# Varying a nanobody against an AsnC family regulator

The starting design is a 120-residue nanobody with no reliably modelled position on its target, an AsnC family transcriptional regulator from Bacteroidota. Nothing here is measured: all structures and binding effects are computed predictions.

Target sequence: MKLDQTDIKLLELLQEDATLNNKELSLHLHLSVAATHERVKKLKTNGYIIKTVALLDRYKIGLGLISFSQVFLKAHTFDVLQEFEKEVILLPEVMECYQIAGSYDFMLRIVTKDMDSYNIFLRHKLSLLPHVNTVHTYFALSEVKSVTAYPLE

Starting nanobody: ELQLVESGGGLVQAGGSLTVSCAASGRPVSEFDLGWSRQAPGKERELVAGISRGGSLEYADTVKGRFTISRDNAKNTLYLQMNSLKPEDTAMYYCAAWDYLTPFIIEKYWGQGTQVTVSG

This is the structural model for those sequences.
């Protein structure tokens, strides 16, 4: 499947505002509404657009603290890593989890209400995950940039 | 280098009592936040009781009023007294210690566990 320049422009528009309807999109693209509809359908059917979601203001919903935890496991065998992975994906406070090629095993991005909530999460959930040995956590002082739109070319 | 060894598990009838112990070596237990967790077959591990370095206690709602955590600094030992035991308390019980090297870096120690089985 190959994206042409019109497909790229369409994806750029939708990454900025997915509420644009086919008529609004067609005006930006200088296409008919029908041609625009077919292109959007193609992009969804072929998996370029996987889903549409609302982005929330985390402060307004009371999630004021972002933290990044480096997790060190007791061992690094495939089974040990897999057991940790199966459990960590169940934690709603964990927004992202990456296996790291380096000195620690996993990097987690965690959101909580505040420091007290983080400490409860650490004691009751994170530290109870299988094989966890050490957790090094860094708290974000500010969110300088957080974007979802990929650069397209 | 903290090492933790649990003991005192076993079979007990419903309504009965049991004390499990966690012997620590290598470092004093007074340096750590301590706790007991449990895991029943097919269930997630649950923290059932905790005691902070400063002596503050916490209990899971499911065991509140029935379980008592305590520590003996002279014997370097953590205890969990379990009363009015129910079949749903059947689980492997694990001792845990948290070393807060800084407010943001923790090191966790735990033992191998001791089985508690409640029948009837």
């Amino acid at each position: 499947m190959k994206l042409d320049q019109t497909d790229i422009k369409l994806l750029e528009l939708l990454q900025e505002d997915a509420t644009l309807n086919n008529k609004e999109l067609s005006l930006h693209l200088h296409l008919s509404v029908a041609a625009t509809h077919e292109r959007v359908k193609k992009l969804k059917t072929n998996g370029y657009i996987i889903k549409t979601v609302a982005l929330l203001d985390r402060y307004k919903i009371g999630l004021g603290l972002i933290s990044f935890s480096q997790v060190f496991l007791k061992a690094h065998t495939f089974d040990v890593l897999q057991e940790f992975e199966k459990e960590v994906i169940l934690l709603p406070e964990v927004m992202e989890c990456y296996q790291i090629a380096g000195s620690y095993d996993f990097m987690l991005r965690i959101v909580t209400k505040d420091m007290d909530s983080y400490n409860i999460f650490l004691r009751h959930k994170l530290s109870l995950l299988p094989h966890v040995n050490t957790v090094h956590t860094y708290f974000a002082l500010s969110e300088v940039k957080s974007v979802t739109a990929y650069p397209l070319e | 280098e903290l090492q933790l060894v649990e003991s005192g598990g076993g079979l007990v009838q419903a309504g009965g009592s049991l004390t499990v112990s966690c012997a620590a070596s290598g470092r004093p237990v007074s340096e750590f936040d301590l706790g007991w967790s449990r895991q029943a077959p097919g269930k997630e591990r649950e923290l059932v009781a905790g005691i902070s370095r400063g002596g503050s206690l916490e209990y899971a709602d499911t065991v509140k009023g029935r379980f008592t955590i305590s520590r003996d600094n002279a014997k370097n030992t953590l205890y969990l007294q379990m009363n009015s035991l129910k079949p749903e308390d059947t689980a492997m019980y694990y001792c845990a210690a948290w070393d807060y090297l800084t407010p943001f870096i923790i090191e966790k120690y735990w033992g191998q566990g001791t089985q508690v089985t409640v029948s009837g």

Each step mutates the template, meaning the best design so far. Residues are numbered sequentially along each chain, not by an antibody scheme, and CDR1 to CDR3 are the nanobody's variable loops.

## The CDR3 and CDR2 loops

Q: The nanobody's Glu107, in CDR3, has no contacts that can be assigned yet. Does Glu107Leu make the binder stickier?

A: No, it is predicted to be less sticky. This variant has no settled position either, so contacts cannot explain the result.

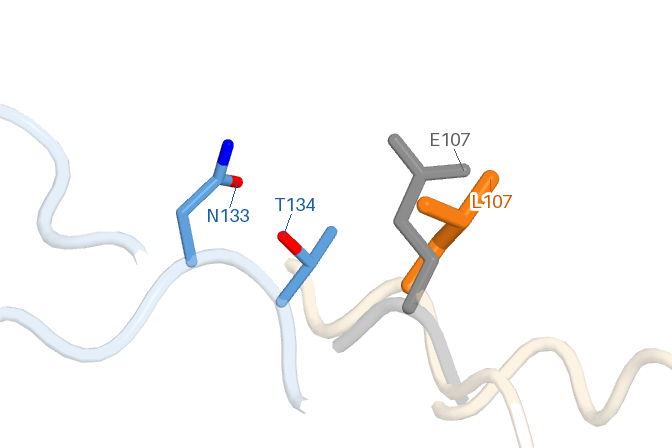
Glu107Leu, with the old side chain in gray, the new one in orange, and target Asn133 and Thr134 in blue. In every panel, a dashed line is a polar contact in that particular model; some don't hold up in repeat predictions, and the text doesn't count them.

Q: The partners of the nanobody's Glu58 (CDR2) and Phe104 (CDR3) are equally uncertain. Is binding preserved, improved or reduced by Glu58Trp/Phe104Ser?

A: Predicted binding is reduced. The placement remains unclear, and the two mutations' effects cannot be separated.

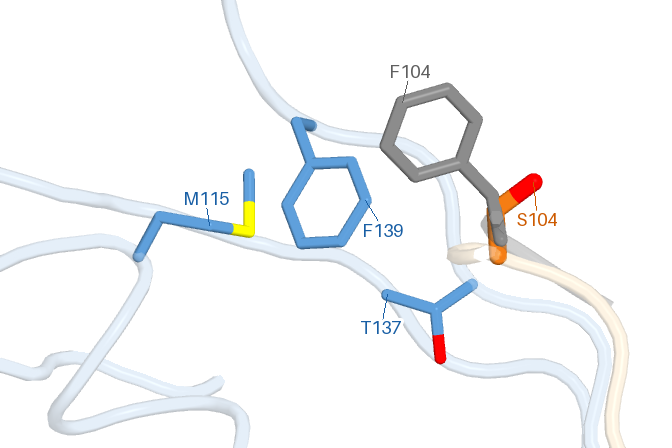
Phe104Ser, with target Met115, Thr137 and Phe139.

Q: Glu107Lys reverses the charge at the still unplaced CDR3 position. What is the consequence?

A: A large predicted improvement, and this variant becomes the template. The nanobody now takes a defined position, with Lys107 hydrogen-bonding to target Asn133. Since leucine does not help, the gain probably reflects something lysine supplies, such as its long reach and positive tip, beyond removal of the acid.

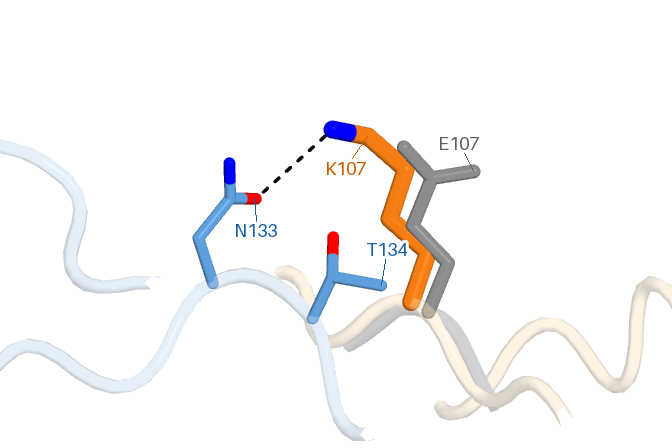
Glu107Lys, with target Asn133 and Thr134.

Q: In CDR3, Ile106 rests against target Leu122 and makes a backbone-to-backbone hydrogen bond with target Val135. The nanobody's Lys108 pairs likewise with target Asn133 and also bonds to the backbone of target Ser127. Does Ile106Val/Lys108Pro make the binder stickier?

A: Yes, it is predicted to be stickier, and both mutations join the template. Val106 keeps isoleucine's contacts. Pro108, which has no backbone NH to donate, trades lysine's hydrogen bonds for packing against target Ser127 and Val132.

Elsewhere, framework Arg45 meets target Leu128, while target Arg123 gains a hydrogen bond with the nanobody's Tyr100 and loses a salt bridge with its Glu58. The new packing may outweigh the lost bonds, but neither mutation can be credited alone.

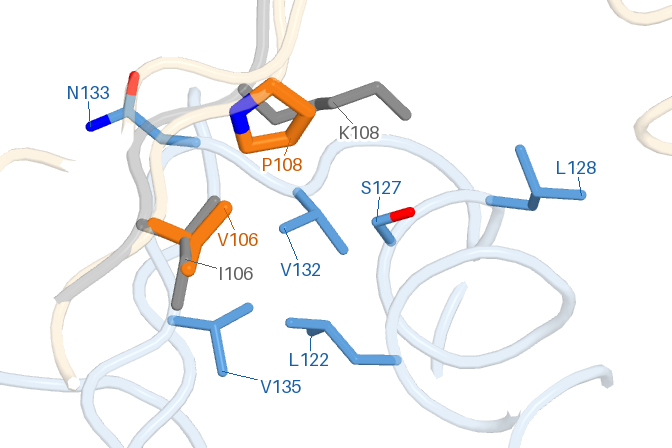
Ile106Val/Lys108Pro, with target Leu122, Ser127, Leu128, Val132, Asn133 and Val135.

## Around the target's Arg123

Q: Leu34 in CDR1 only grazes Arg123, on a target helix. The nanobody's Phe104 pairs its backbone with target Thr137 and lies against target Phe139. Does Leu34Val/Phe104Leu preserve, improve or reduce binding?

A: It reduces computed binding. Leu104 keeps phenylalanine's contacts, but the shorter Val34 has no lasting contact with the target. Target Arg123 also switches from the nanobody's Tyr100 back to Glu58. Either mutation could be responsible.

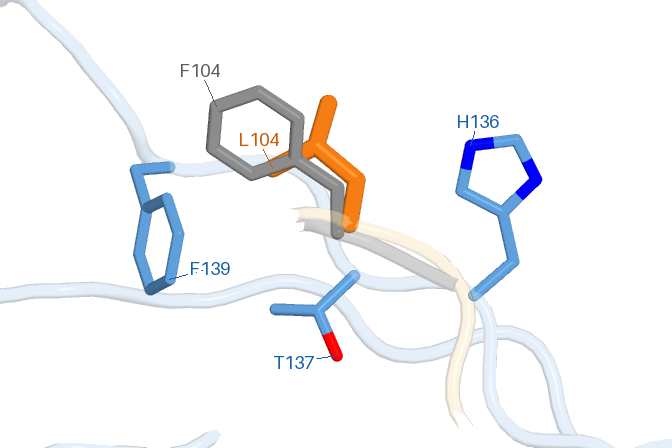
Phe104Leu, with target His136, Thr137 and Phe139.

Q: In the template's CDR3, Tyr100 hydrogen-bonds to target Arg123 and Ile105 leans on target His136. What verdict describes the effect of Tyr100Phe/Ile105Leu?

A: Decline, by prediction. Phe100 lacks the hydroxyl and settles against target Leu122, while Leu105 stays on target His136. The nanobody's Val106 and Lys107 gain packing with target Val135 and Thr134 respectively, but its Arg45 leaves target Leu128. The lost contacts may be worth more than the new ones, though the paired change leaves the cause open.

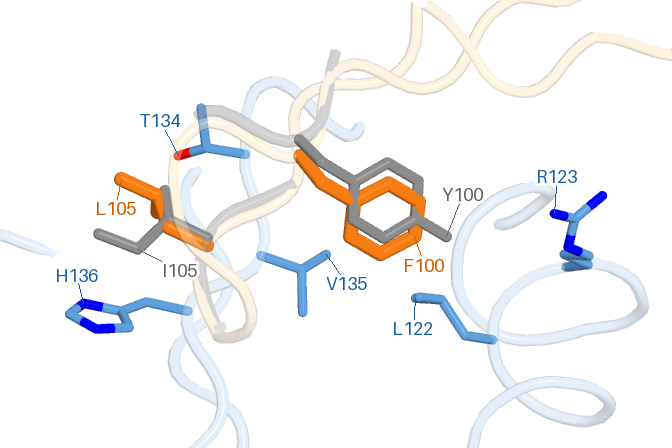
Tyr100Phe/Ile105Leu, with target Leu122, Arg123, Thr134, Val135 and His136.

Q: Tyr100Lys changes only the tyrosine bonded to target Arg123. Is this binder stickier?

A: No, it is modelled as less sticky. Lys100 brings a positive charge close to the target's positive arginine. Repulsion and loss of the tyrosine contact are likely costs, even though the nanobody's Glu58 regains its salt bridge.

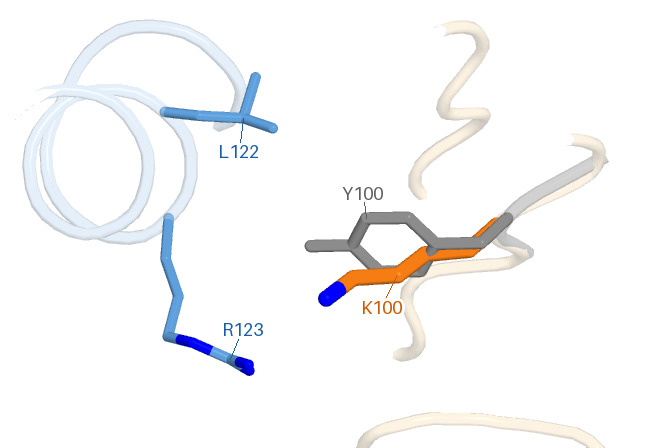
Tyr100Lys, with target Leu122 and Arg123.

Q: Trp98 in CDR3 lies against target Arg123 and hydrogen-bonds to target Ser127. Is binding preserved, improved or reduced after Trp98Asp?

A: Predicted binding is greatly reduced, and the nanobody can no longer be placed reliably. An acid might seem a natural partner for arginine, but a short aspartate probably cannot replace the broad surface of tryptophan's rings.

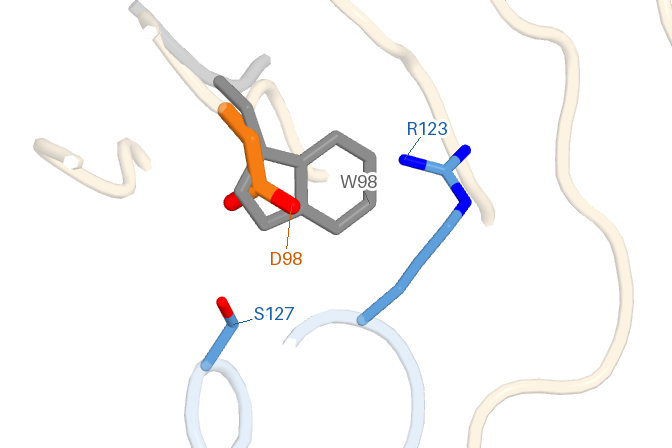
Trp98Asp, with target Arg123 and Ser127.

Q: Trp98Gln puts a neutral amide where that tryptophan meets target Arg123 and Ser127. In brief, what follows?

A: A steep predicted decline, although Gln98 keeps both kinds of contact. The nanobody's Glu58 gains contacts with target Arg123 and His124, and its Lys107 with target Thr134. Meanwhile, its Tyr100 and Pro108 lose theirs with target Arg123 and Ser127 respectively. Together, the two replacements suggest that tryptophan's large, flat surface matters more than simply reaching the same partners.

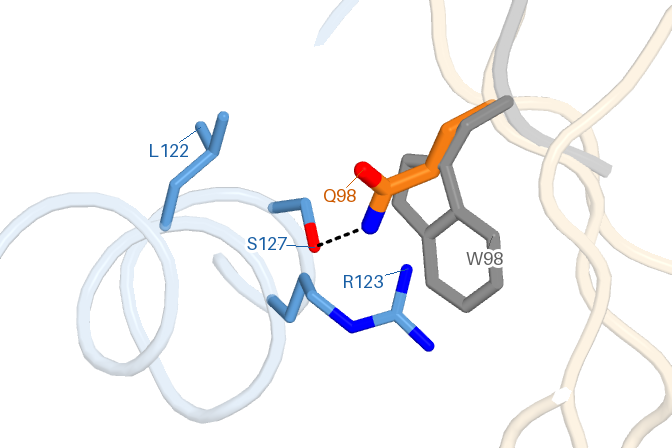
Trp98Gln, with target Leu122, Arg123 and Ser127.

Q: The template's Leu34 brushes target Arg123, and its Glu58 hydrogen-bonds to target His124. Does Leu34Thr/Glu58Asp make it stickier?

A: No, it is expected to be less sticky. Neither new residue holds a consistent target contact, although framework Trp110 gains a hydrogen bond to the backbone of target Ser127. Aspartate keeps glutamate's charge but is a carbon shorter, so lost reach is plausible, with the threonine possibly contributing too.

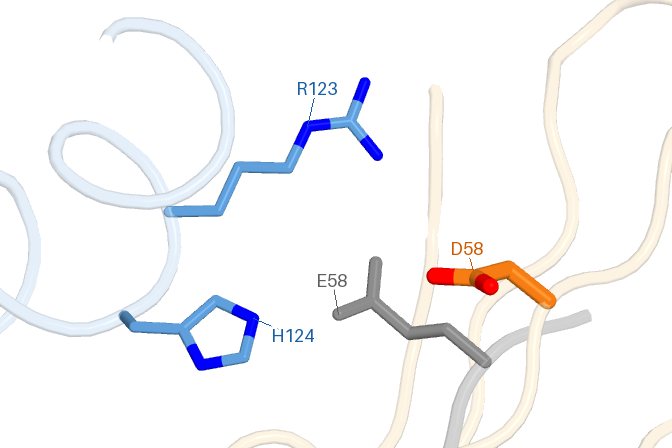
Glu58Asp, with target Arg123 and His124.

Q: Asp33 in CDR1 sits against target Arg123 and forms a salt bridge with it. Does Asp33Val preserve, improve or reduce binding?

A: It reduces predicted binding. Val33 hardly reaches the arginine and has no charge to pair with it. The nanobody's Glu58 picks up a salt bridge there, but apparently cannot make up the loss.

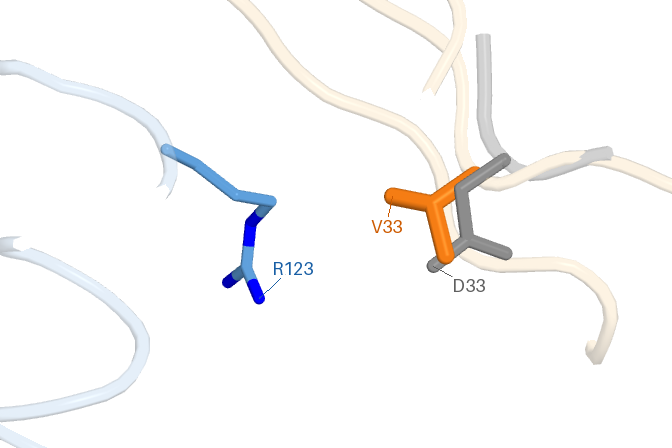
Asp33Val, with target Arg123.

## Along the target's strand and adjoining loop

Q: The nanobody's Ile105 touches His136 on a target strand, while its Leu34 skims target Arg123. What does Leu34Tyr/Ile105Leu bring?

A: Decline, in the computed ranking. Leu105 keeps its partner, and the larger Tyr34 still only skims the arginine. The nanobody's Lys107 gains packing with target Thr134, but its Tyr100 loses the bond to target Arg123. That loss may contribute, although neither mutation is tested alone.

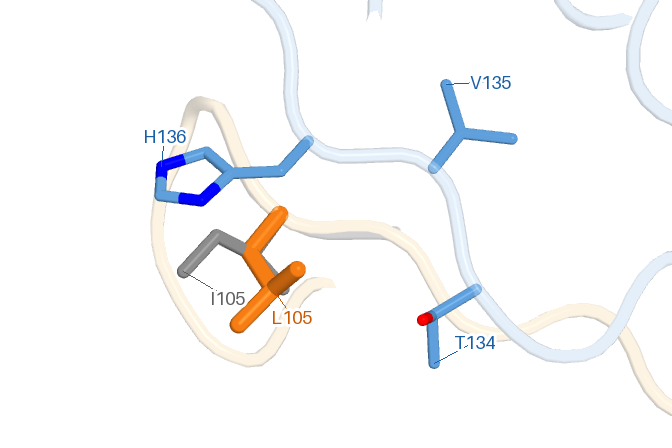
Ile105Leu, with target Thr134, Val135 and His136.

Q: The template's Lys107 hydrogen-bonds to target Asn133. Does Lys107Ser make the binder stickier?

A: No, it is predicted to be less sticky. Ser107 bonds to target Thr134 and the backbone of target Asn133, so the contacts do not explain the drop. Lysine's advantage over serine, glutamate and leucine would fit a preference for a long, positive side chain, though no acidic partner is evident.

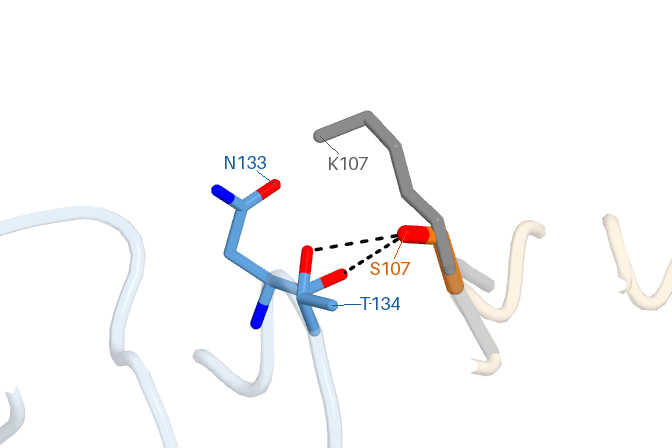
Lys107Ser, with target Asn133 and Thr134.

Q: The nanobody's Phe104 packs against target Phe139 and pairs its backbone with target Thr137. Is binding preserved, improved or reduced by Phe104Ser alone?

A: Predicted binding is roughly preserved, and the template stays as it is. Ser104 loses the packing but keeps the backbone bond, suggesting that the ring is dispensable. This points some suspicion at Leu34Val in the earlier Leu34Val/Phe104Leu step, without proving it responsible.

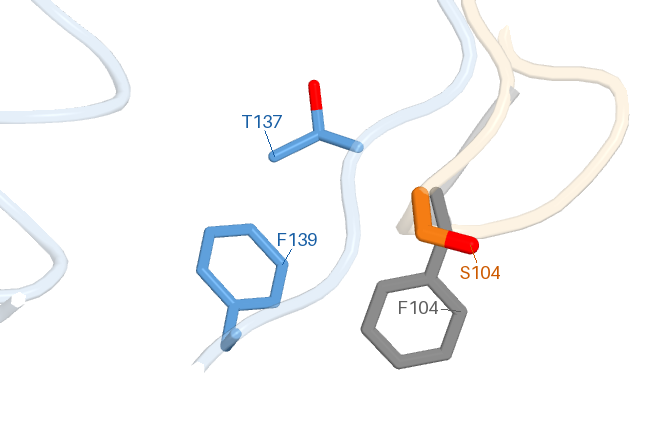
Phe104Ser, with target Thr137 and Phe139.

Q: The template's Pro108 nestles against target Ser127 and Val132. What verdict sums up Pro108Leu?

A: Improvement, by prediction, and leucine enters the template. Leu108 keeps that packing and restores the backbone hydrogen bond with target Asn133. It probably succeeds by combining a nonpolar side chain with the backbone NH that proline lacks.

Elsewhere, the nanobody's Glu58 bridges to target Arg123 and its Trp98 gains packing with target Ser127. Its Tyr100 loses the bond to target Arg123, and its Val106 leaves target Leu122.

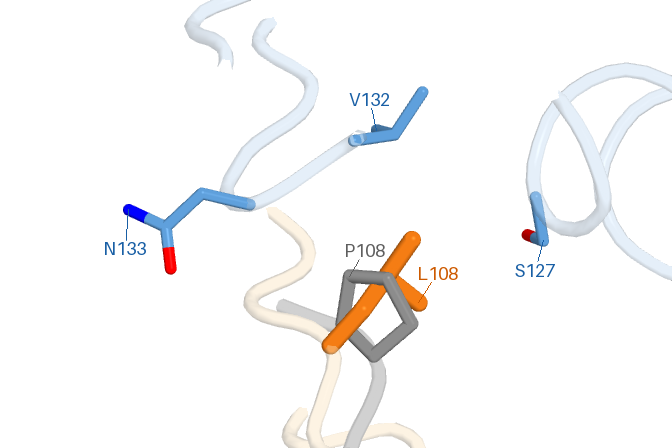
Pro108Leu, with target Ser127, Val132 and Asn133.

Q: The nanobody's Leu108 now touches target Ser127 and Val132 and pairs with target Asn133. Does Leu108Asn, similar in size but polar, make the binder stickier?

A: No, it is predicted to be far less sticky. Asn108 keeps the backbone pairing, touches target Ser127 and even bonds to that residue's backbone, but it loses target Val132. Nonpolar packing against this valine appears more valuable than an added hydrogen bond.

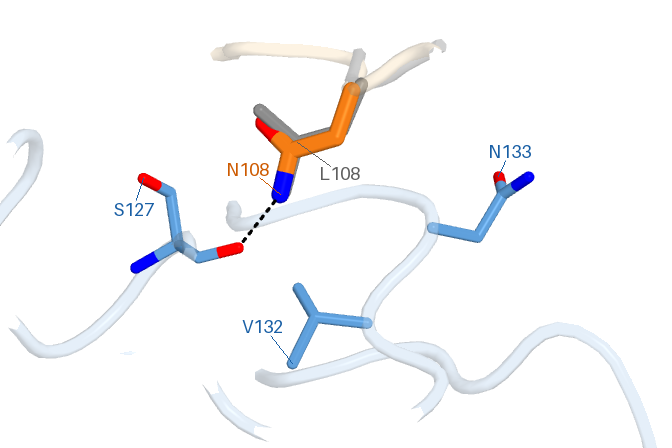
Leu108Asn, with target Ser127, Val132 and Asn133.

## The whole interface

The best design in the series carries Ile106Val/Glu107Lys/Lys108Leu relative to the start. It ranks far above the start in predicted binding, and its interface is modelled with confidence.

Final nanobody: ELQLVESGGGLVQAGGSLTVSCAASGRPVSEFDLGWSRQAPGKERELVAGISRGGSLEYADTVKGRFTISRDNAKNTLYLQMNSLKPEDTAMYYCAAWDYLTPFIVKLYWGQGTQVTVSG

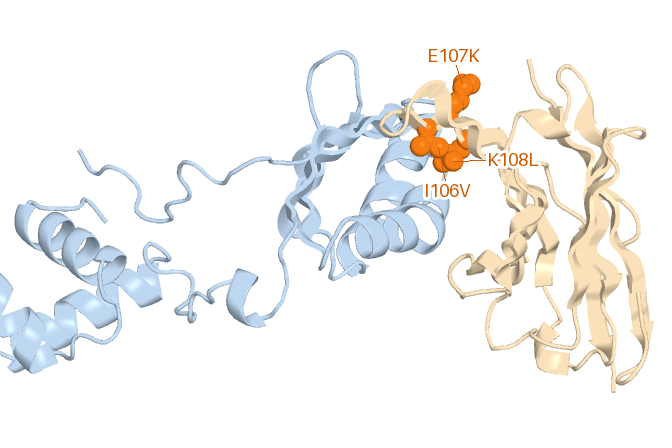
The final complex, with the target in pale blue, the binder in pale orange, and side chains that differ from the start as orange spheres.

The predictions favor a CDR3 that runs alongside the target's strand, with the backbones of binder positions 104, 106 and 108 bonding to target Thr137, Val135 and Asn133. Position 108 does best with a nonpolar side chain that reaches target Val132 and leaves the backbone free to bond. Position 107 favors lysine, for reasons the contacts leave unclear, while 104 tolerates serine. The binder's Ile105 covers target His136, but neither it nor Val106 is tested in isolation.

On the target's helix, the predictions favor acids and aromatic rings around Arg123. The binder's Asp33 and Glu58 form salt bridges with it, Trp98 spans it and target Ser127, and Tyr100 rests on target Leu122. The framework adds Leu47 against target His124, and Arg45 and Trp110 against target Leu128.

The changes to avoid in the binder are a smaller polar residue at 98, a positive charge at 100, loss of the acid at 33 and a polar side chain at 108. Keeping Leu34 is also prudent, although the evidence for it comes only from paired mutations.